The target is a WYL domain-containing protein from Conexibacter sp. W3-3-2.

Target sequence: MRAISERALRNFLAGDGGNLRADLAPSARVSLPSVALRLDRVLSVRWSERGRAVMATVVASDRHGASLTLGYELGVEQRGRWFVAGIHNDPAAG

Starting nanobody, numbered sequentially along the chain: QVQLQESGGGLVQPGGSLRLSCAASGTPGGLKNVGWYRQAPGKERELVASIYSNDSEIYAESVEGRFTISRDNVKNTLYLQMNSLKPEDTAMYYCRDNRSGSWGQGTQVTVSS

Modelled complex:
């Protein structure tokens, strides 16, 4: 779970839809951020209380090296392996 | 081998809607990994939306909630429904077959009062 969350968020933050697609579940819908960020570190990955999503807190940097702590909710589903069904920023999770 | 032809562009007022079409040929097995891109004068071509063989969709954040990509594999046609258009959406819109790298010739969308 941690490995796919990290990979998906790295591609999502970088605006790399081509690589992100390999992790997307059928009919998933994701909007890429307008400003690319580099994933520097994953601080935590945990299941949501209902177990249908993964809550991730990460450190990312912009092109100037400014560092941000960001929270994400990843909808996930299992089809032989785990796939991402959605990615949503959660500013309160930060 | 892959041939793509866009249509449906035009002049529209802010807040208006357009539906773009991309007729495809030479795509064995249908439209699988295809998308819409746009290029405004003086800017680089940018992704607008892509749709993949498993029906997953990726959008640019700037069009989220306003644009919808879809395809019809019977007609071999890719669509872009564009709602709540803004002057910033003014650009030449291209469809692309992402597997072959083939581009259409583009259709102009102009959003102006």
């Amino acid at each position: 779970m941690r490995a796919i969350s990290e990979r998906a968020l790295r591609n999502f933050l970088a605006g790399d839809g081509g690589n992100l697609r390999a992790d997307l579940a059928p009919s998933a819908r994701v909007s890429l951020p307008s400003v690319a960020l580099r994933l520097d570190r994953v601080l935590s990955v945990r299941w949501s209380e209902r177990g249908r999503a993964v809550m991730a807190t990460v450190v990312a940097s912009d092109r100037h090296g400014a560092s941000l702590t960001l929270g994400y909710e990843l909808g996930v589903e299992q089809r032989g392996r785990w796939f991402v069904a959605g990615i949503h920023n959660d500013p309160a999770a930060g | 081998q892959v041939q793509l032809q866009e249509s449906g562009g035009g002049l529209v007022q802010p807040g208006g809607s357009l539906r773009l079409s991309c007729a495809a040929s030479g795509t064995p097995g249908g439209l699988k990994n295809v998308g819409w891109y746009r290029q405004a004068p003086g800017k680089e071509r940018e992704l607008v939306a892509s749709i993949y063989s498993n029906d997953s969709e990726i959008y640019a954040e700037s069009v989220e909630g306003r644009f919808t990509i879809s395809r019809d594999n019977v007609k071999n046609t890719l669509y872009l429904q564009m709602n709540s258009l803004k002057p910033e959406d003014t650009a030449m819109y291209y469809c692309r077959d992402n597997r072959s790298g083939s581009w259409g010739q583009g259709t102009q969308v102009t959003v102006s009062s």

All structures and binding effects described here are computational predictions of the interface, not measurements.

## Candidate 1: I58P

Q: In the starting design, our first template, Ile58 of CDR2 rests against the target's Gly17, Leu20, Leu24 and Leu32. What does I58P do?

A: Predicted binding is far weaker, and the nanobody has no reliable placement on the target. Proline probably fills this hydrophobic patch poorly, and it may distort the backbone between two binder residues that hydrogen-bond to the target.

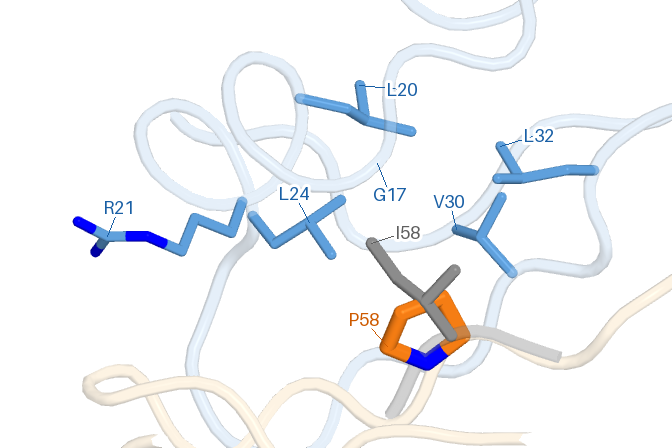
I58P overlaid on the template's pose, with the old side chain gray, the new one orange, and target residues including Leu20, Leu24 and Leu32 blue. Dashes in these pictures mark polar contacts in a single prediction; a bond that most other predictions lack is treated as absent in the text.

## Candidate 2: N54D

Q: Asn54 in CDR2 hydrogen-bonds to the backbone of target Leu24, touches Pro26 and shares a backbone hydrogen bond with Ser27. How does N54D fare?

A: It underperforms badly in silico, leaving the binding geometry uncertain. Aspartate has nearly the shape of asparagine, so the likely cost is replacing an amide hydrogen-bond donor with a negative charge beside the target's backbone.

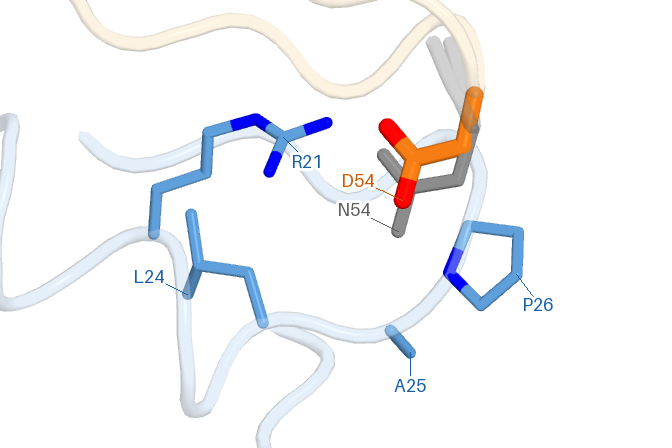
N54D beside target Arg21, Leu24, Ala25 and Pro26.

## Candidate 3: S56T

Q: The small Ser56 of CDR2 lies against target Leu24 and Ala28. What happens when S56T adds a methyl group?

A: The candidate is a much poorer predicted binder. No dependable arrangement of the complex emerges, so there are no contacts to explain why such a modest substitution costs so much.

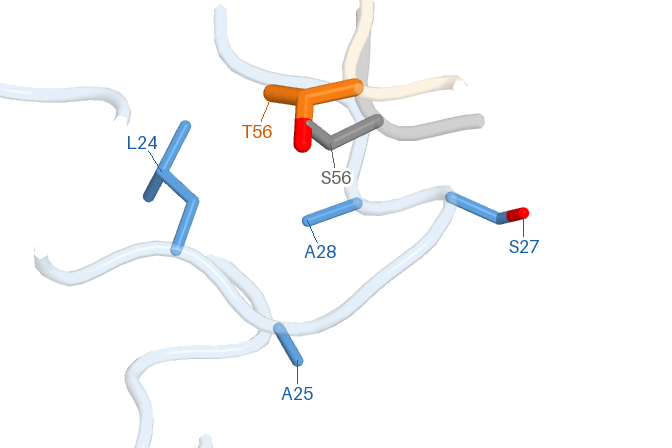
S56T with target Leu24, Ala25, Ser27 and Ala28.

## Candidate 4: S56P

Q: S56P replaces the same serine, next to target Leu24 and Ala28. What is the effect of a proline here?

A: The modelled interface deteriorates sharply, and the binder cannot be placed with confidence. Proline removes a backbone NH and restricts the chain's angles, which may be incompatible with the shape CDR2 takes against the target.

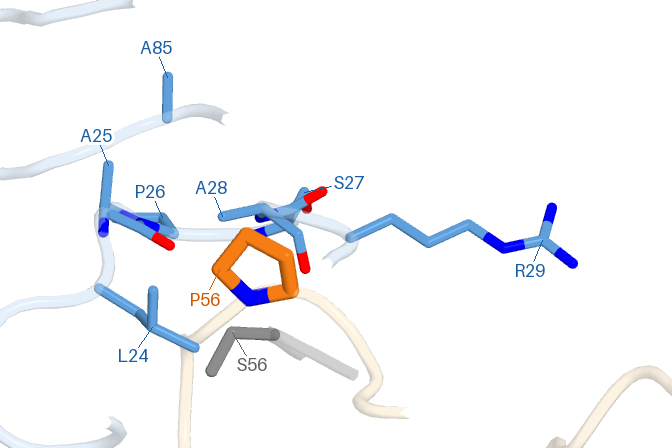
S56P laid onto the template's pose, near the target stretch from Leu24 to Arg29.

## Candidate 5: I58Y

Q: I58Y puts an aromatic ring where the binder's Ile58 meets target Gly17, Leu20, Leu24 and Leu32. How does the patch respond?

A: This design is predicted to bind far more weakly, with no well-defined binding mode. Tyrosine is longer than isoleucine and has a polar tip, so it plausibly fits badly among the leucines.

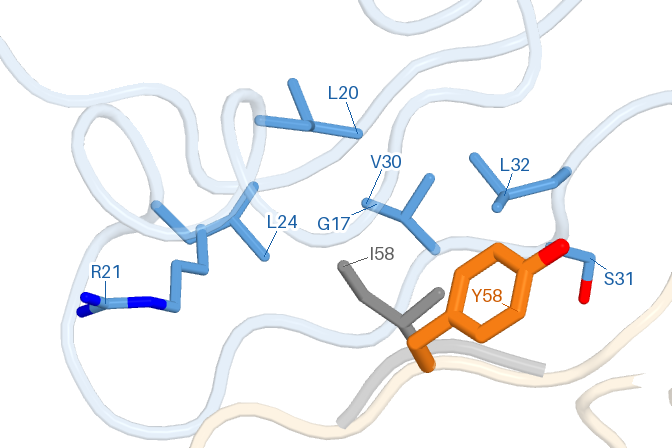
I58Y superimposed on the template's pose, among target residues including Gly17, Leu20, Leu24 and Leu32.

## Candidate 6: N54Y

Q: The binder's Asn54 engages the target loop at Leu24, Pro26 and Ser27. What comes of trading its amide for a large ring through N54Y?

A: Predicted binding drops steeply, and the binder's position becomes uncertain. Tyrosine, like aspartate, lacks the side-chain amide, which suggests that this loop calls for a compact hydrogen-bond donor.

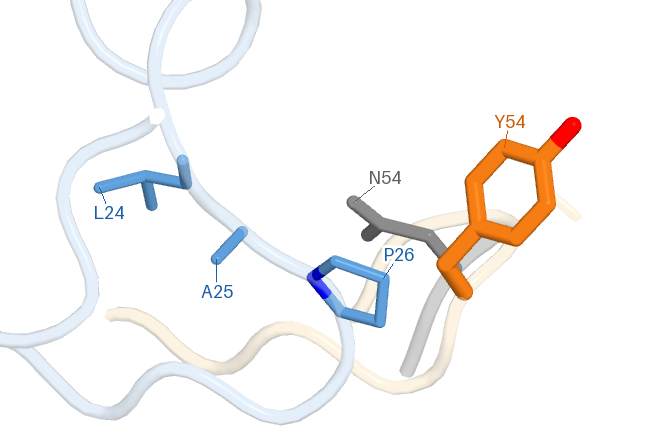
N54Y overlaid on the template's pose beside target Leu24, Ala25 and Pro26.

## Candidate 7: S56V

Q: What if S56V gives binder position 56, where serine touches target Leu24 and Ala28, a small hydrophobic side chain?

A: Predicted binding is essentially unchanged, and the template keeps serine. Val56 touches Leu24 but not Ala28. The binder's Asn54 loses its hydrogen bond to target Leu24 and its contact with Pro26, while Ile58 parts from target Leu20. Valine and threonine are similar in shape, so bulk or branching alone cannot explain the S56T result.

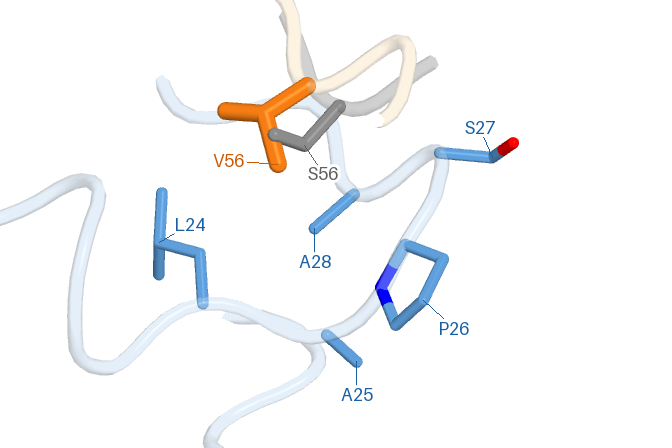
S56V alongside the target loop from Leu24 to Ala28.

## Candidate 8: N33W

Q: Asn33 in CDR1 only grazes target Arg21. What does N33W, with its much larger side chain, make of that position?

A: It yields a far poorer predicted binder that lacks a trustworthy docked structure. Tryptophan can stack against arginine, but there may be too little room for its double ring here.

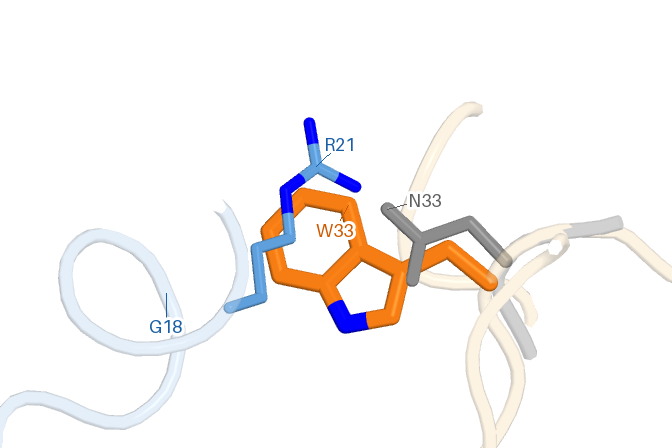
N33W near target Gly18 and Arg21.

## Candidate 9: Y52I

Q: Tyr52 in CDR2 leans on Arg21, a helical residue of the target. How does the aliphatic substitution Y52I compare?

A: It falls far below the template in silico, and the complex is no longer clearly defined. A flat ring may give arginine a surface to lie against that branched isoleucine cannot supply.

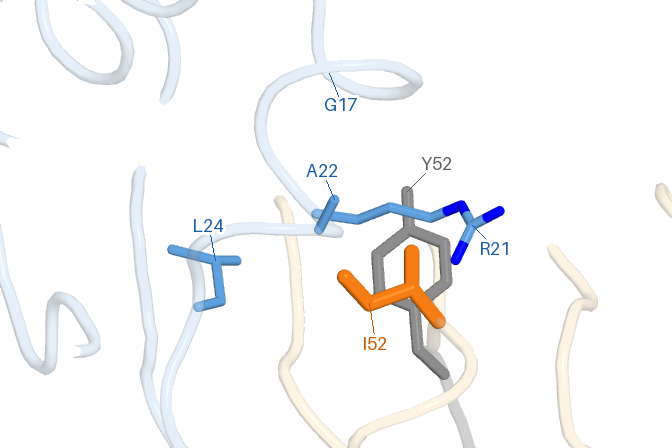
Y52I laid onto the template's pose, with target Gly17, Arg21, Ala22 and Leu24.

## Candidate 10: Y52H

Q: Y52H exchanges that same tyrosine, in contact with target Arg21, for a smaller aromatic residue. What follows?

A: The modelled interface improves, and Y52H joins the template. His52 still lies against Arg21, while the binder's Ile58 loses touch with target Leu20. The result fits a preference for a flat ring at position 52, though the contacts do not show why histidine surpasses tyrosine.

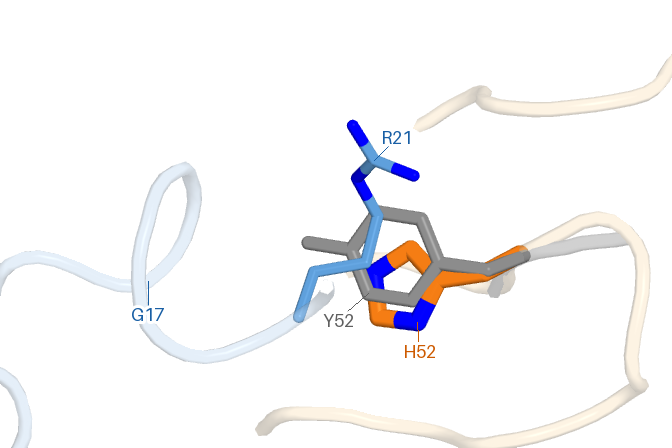
Y52H next to target Gly17 and Arg21.

## Candidate 11: N54D with His52

Q: In the new template, Asn54 still hydrogen-bonds to target Leu24 and Ser27 and touches Pro26. How does N54D behave in this setting?

A: Once again, predicted binding is much weaker and no reliable placement appears. The repeat supports the idea that aspartate is a poor partner for the target's backbone here, whichever ring occupies position 52.

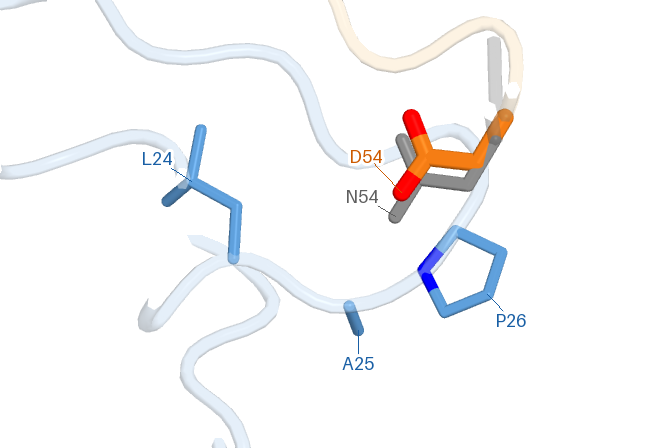
N54D with target Leu24, Ala25 and Pro26.

## Candidate 12: N54Y with His52

Q: And what does N54Y do in this template, replacing the asparagine that meets target Leu24, Pro26 and Ser27?

A: It underperforms by a wide margin in silico, with the binding mode unresolved. Both a charged and a bulky replacement have now fared poorly in two backgrounds, pointing to a need for asparagine's particular size and hydrogen bonding.

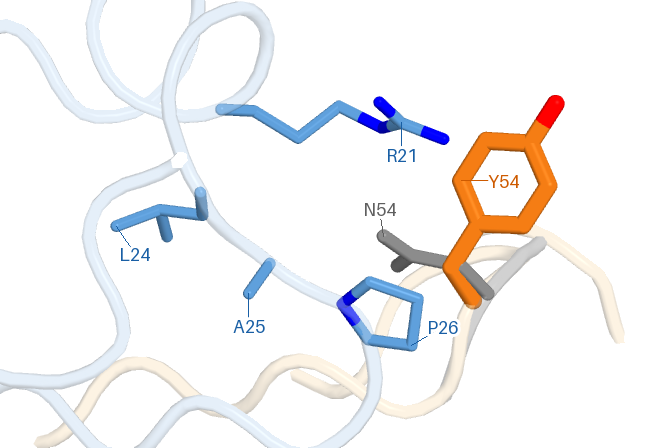
N54Y near target Arg21, Leu24, Ala25 and Pro26.

## Candidate 13: Y59R

Q: Tyr59 in CDR2 pairs with a target strand through backbone hydrogen bonds to Val30 and Leu32. What changes with the positively charged Y59R?

A: The candidate is predicted to bind more tightly, so Y59R is carried forward with Y52H. Arg59 keeps the backbone bonds and adds contacts with target Arg29 and Ser31. Elsewhere, binder Ile58 regains target Leu20, and binder Glu64 no longer rests on Ser31. The added packing along the strand apparently outweighs any repulsion between the two nearby arginines.

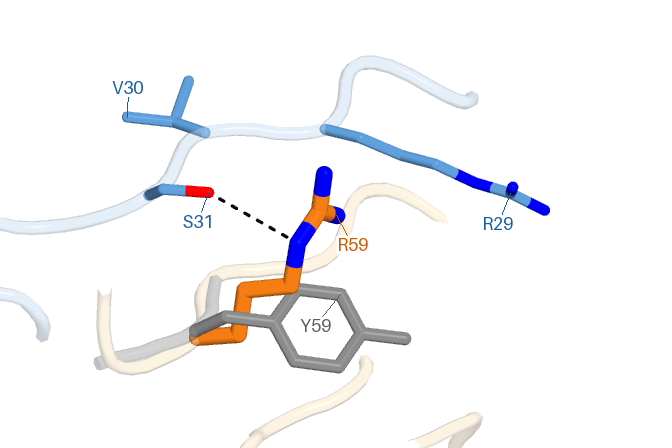
Y59R along target Arg29, Val30 and Ser31.

## Candidate 14: D55E

Q: Asp55 in CDR2 makes only glancing contact with target Ser27. Does it matter if D55E lengthens it by one carbon?

A: Predicted binding becomes far weaker. Glu55 merely brushes target Ser27 and Ala28, so the contacts do not account for the drop. One possibility is that the shorter aspartate helps hold the CDR2 turn in shape.

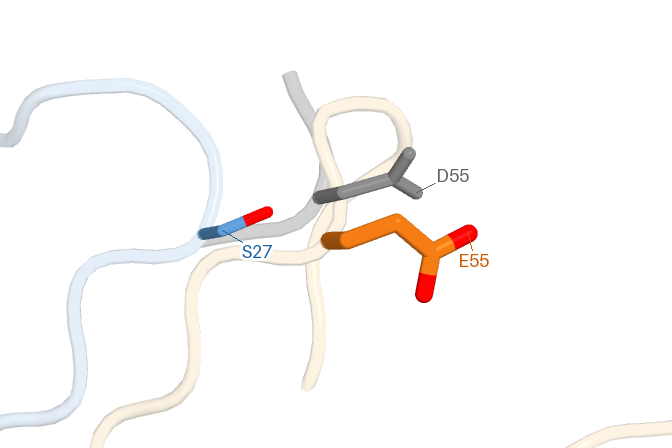
D55E beside target Ser27.

## Candidate 15: I58Y with His52 and Arg59

Q: The template's Ile58 now nestles among target Gly17, Leu20, Arg21, Leu24 and Leu32. What does I58Y do in these surroundings?

A: The modelled interface deteriorates severely, and the binder again has no settled position. Taken with the earlier tyrosine and proline results, this suggests a hydrophobic site closely matched to isoleucine's shape.

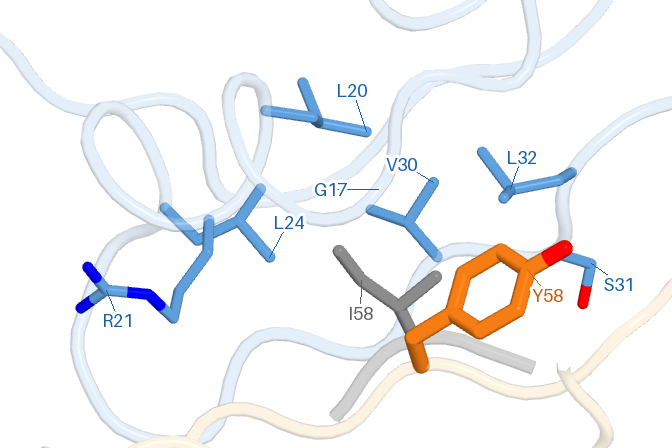
I58Y superimposed on the template's pose, with target residues including Leu20, Arg21, Leu24 and Leu32.

## Candidate 16: N98D

Q: Asn98 in CDR3 has no consistent contact with the target. What happens when N98D gives it a negative charge?

A: The result is a better predicted binder, and N98D enters the template. Asp98 forms a salt bridge with target Arg21. Because the side chain hardly changes in size, this new charge pairing is the likely source of the gain.

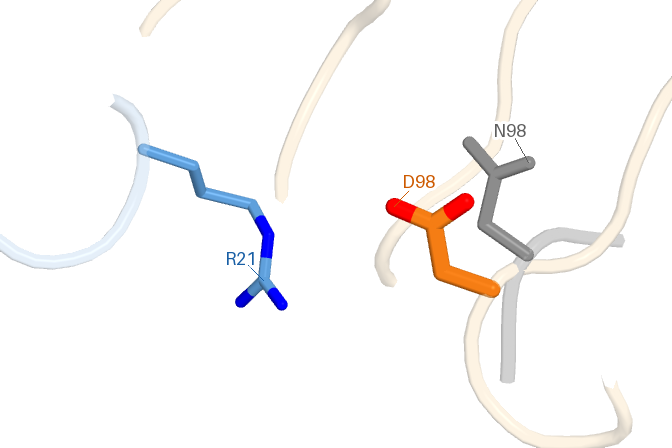
N98D with target Arg21.

## Candidate 17: N33K

Q: In the current template, Asn33 of CDR1 sits against target Arg21. How does N33K play out?

A: The design is predicted to bind much more weakly. Lys33 scarcely reaches Arg21, binder Arg59 loses its packing against target Arg29, and binder Glu61 loses its hydrogen bond to target Ser34. Repulsion from Arg21 may contribute, but neutral tryptophan also fared poorly here, so size could matter too.

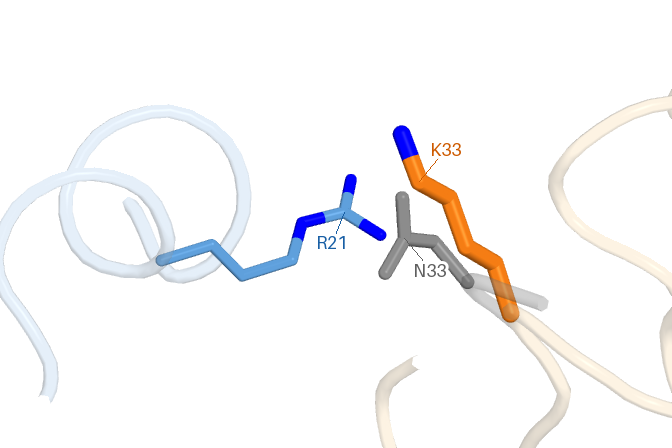
N33K next to target Arg21.

## Candidate 18: E57V

Q: Glu57 in CDR2 lies against target Arg29, forms a salt bridge with it, and makes backbone hydrogen bonds to Ala28 and Val30. What is the effect of E57V?

A: It heavily underperforms the template in silico. Val57 keeps the backbone bonds and still touches Arg29, but the salt bridge is gone. Binder Arg59 also stops packing against Arg29, and Glu61 loses its hydrogen bond to target Ser34. A new backbone hydrogen bond from binder Asp55 to Arg29 and a contact from Glu64 to target Ser31 do not compensate. The missing negative charge is the likeliest cause, especially with two arginines close together.

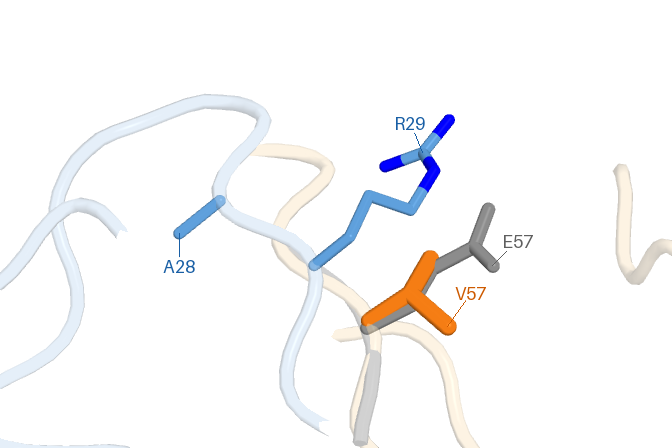
E57V beside target Ala28 and Arg29.

## The resulting design

The best design is candidate 16, which carries Y52H+Y59R+N98D. Its predicted binding is far stronger than that of the starting nanobody, and its interface is modelled with confidence.

Final sequence: QVQLQESGGGLVQPGGSLRLSCAASGTPGGLKNVGWYRQAPGKERELVASIHSNDSEIRAESVEGRFTISRDNVKNTLYLQMNSLKPEDTAMYYCRDDRSGSWGQGTQVTVSS

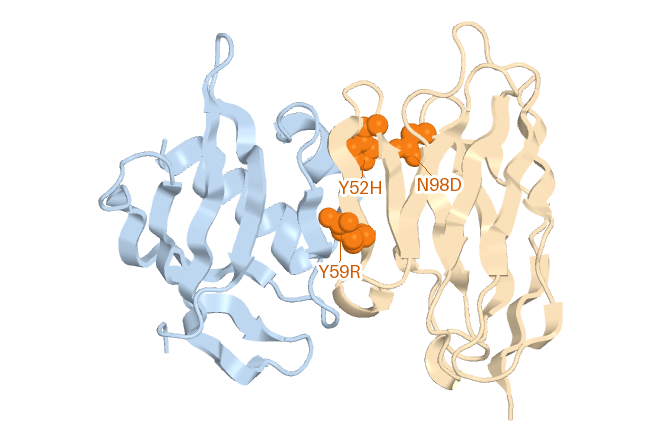
The whole final complex, with the target pale blue, the binder pale orange and the side chains of Y52H+Y59R+N98D as orange spheres.

## What this target wants from a binder

The predictions favor an interface built around CDR2. The backbones of binder Glu57, Arg59 and framework Glu61 pair with target Ala28, Val30 and Leu32, while Glu61 and Glu64 add hydrogen bonds to target Ser34 and Ser31, respectively. Along this stretch, the preferred side chains are an acid at 57 to meet target Arg29, isoleucine at 58 for the leucine-rich patch, and a long arginine at 59 to lie along the strand.

Target Arg21 is the other focus. The models favor surrounding it with a flat histidine ring at binder position 52, a small neutral asparagine at 33 and a negatively charged aspartate at 98. In the CDR2 turn, they favor keeping the amide of Asn54, the short acid of Asp55 and serine at 56, where valine is also tolerated.

The substitutions to avoid, on these predictions, are proline at 56 or 58, large aromatics at 33, 54 or 58, lysine at 33, isoleucine at 52 and valine at 57. Chemical similarity offers little protection in the turn, where N54D, D55E and S56T each greatly weaken predicted binding.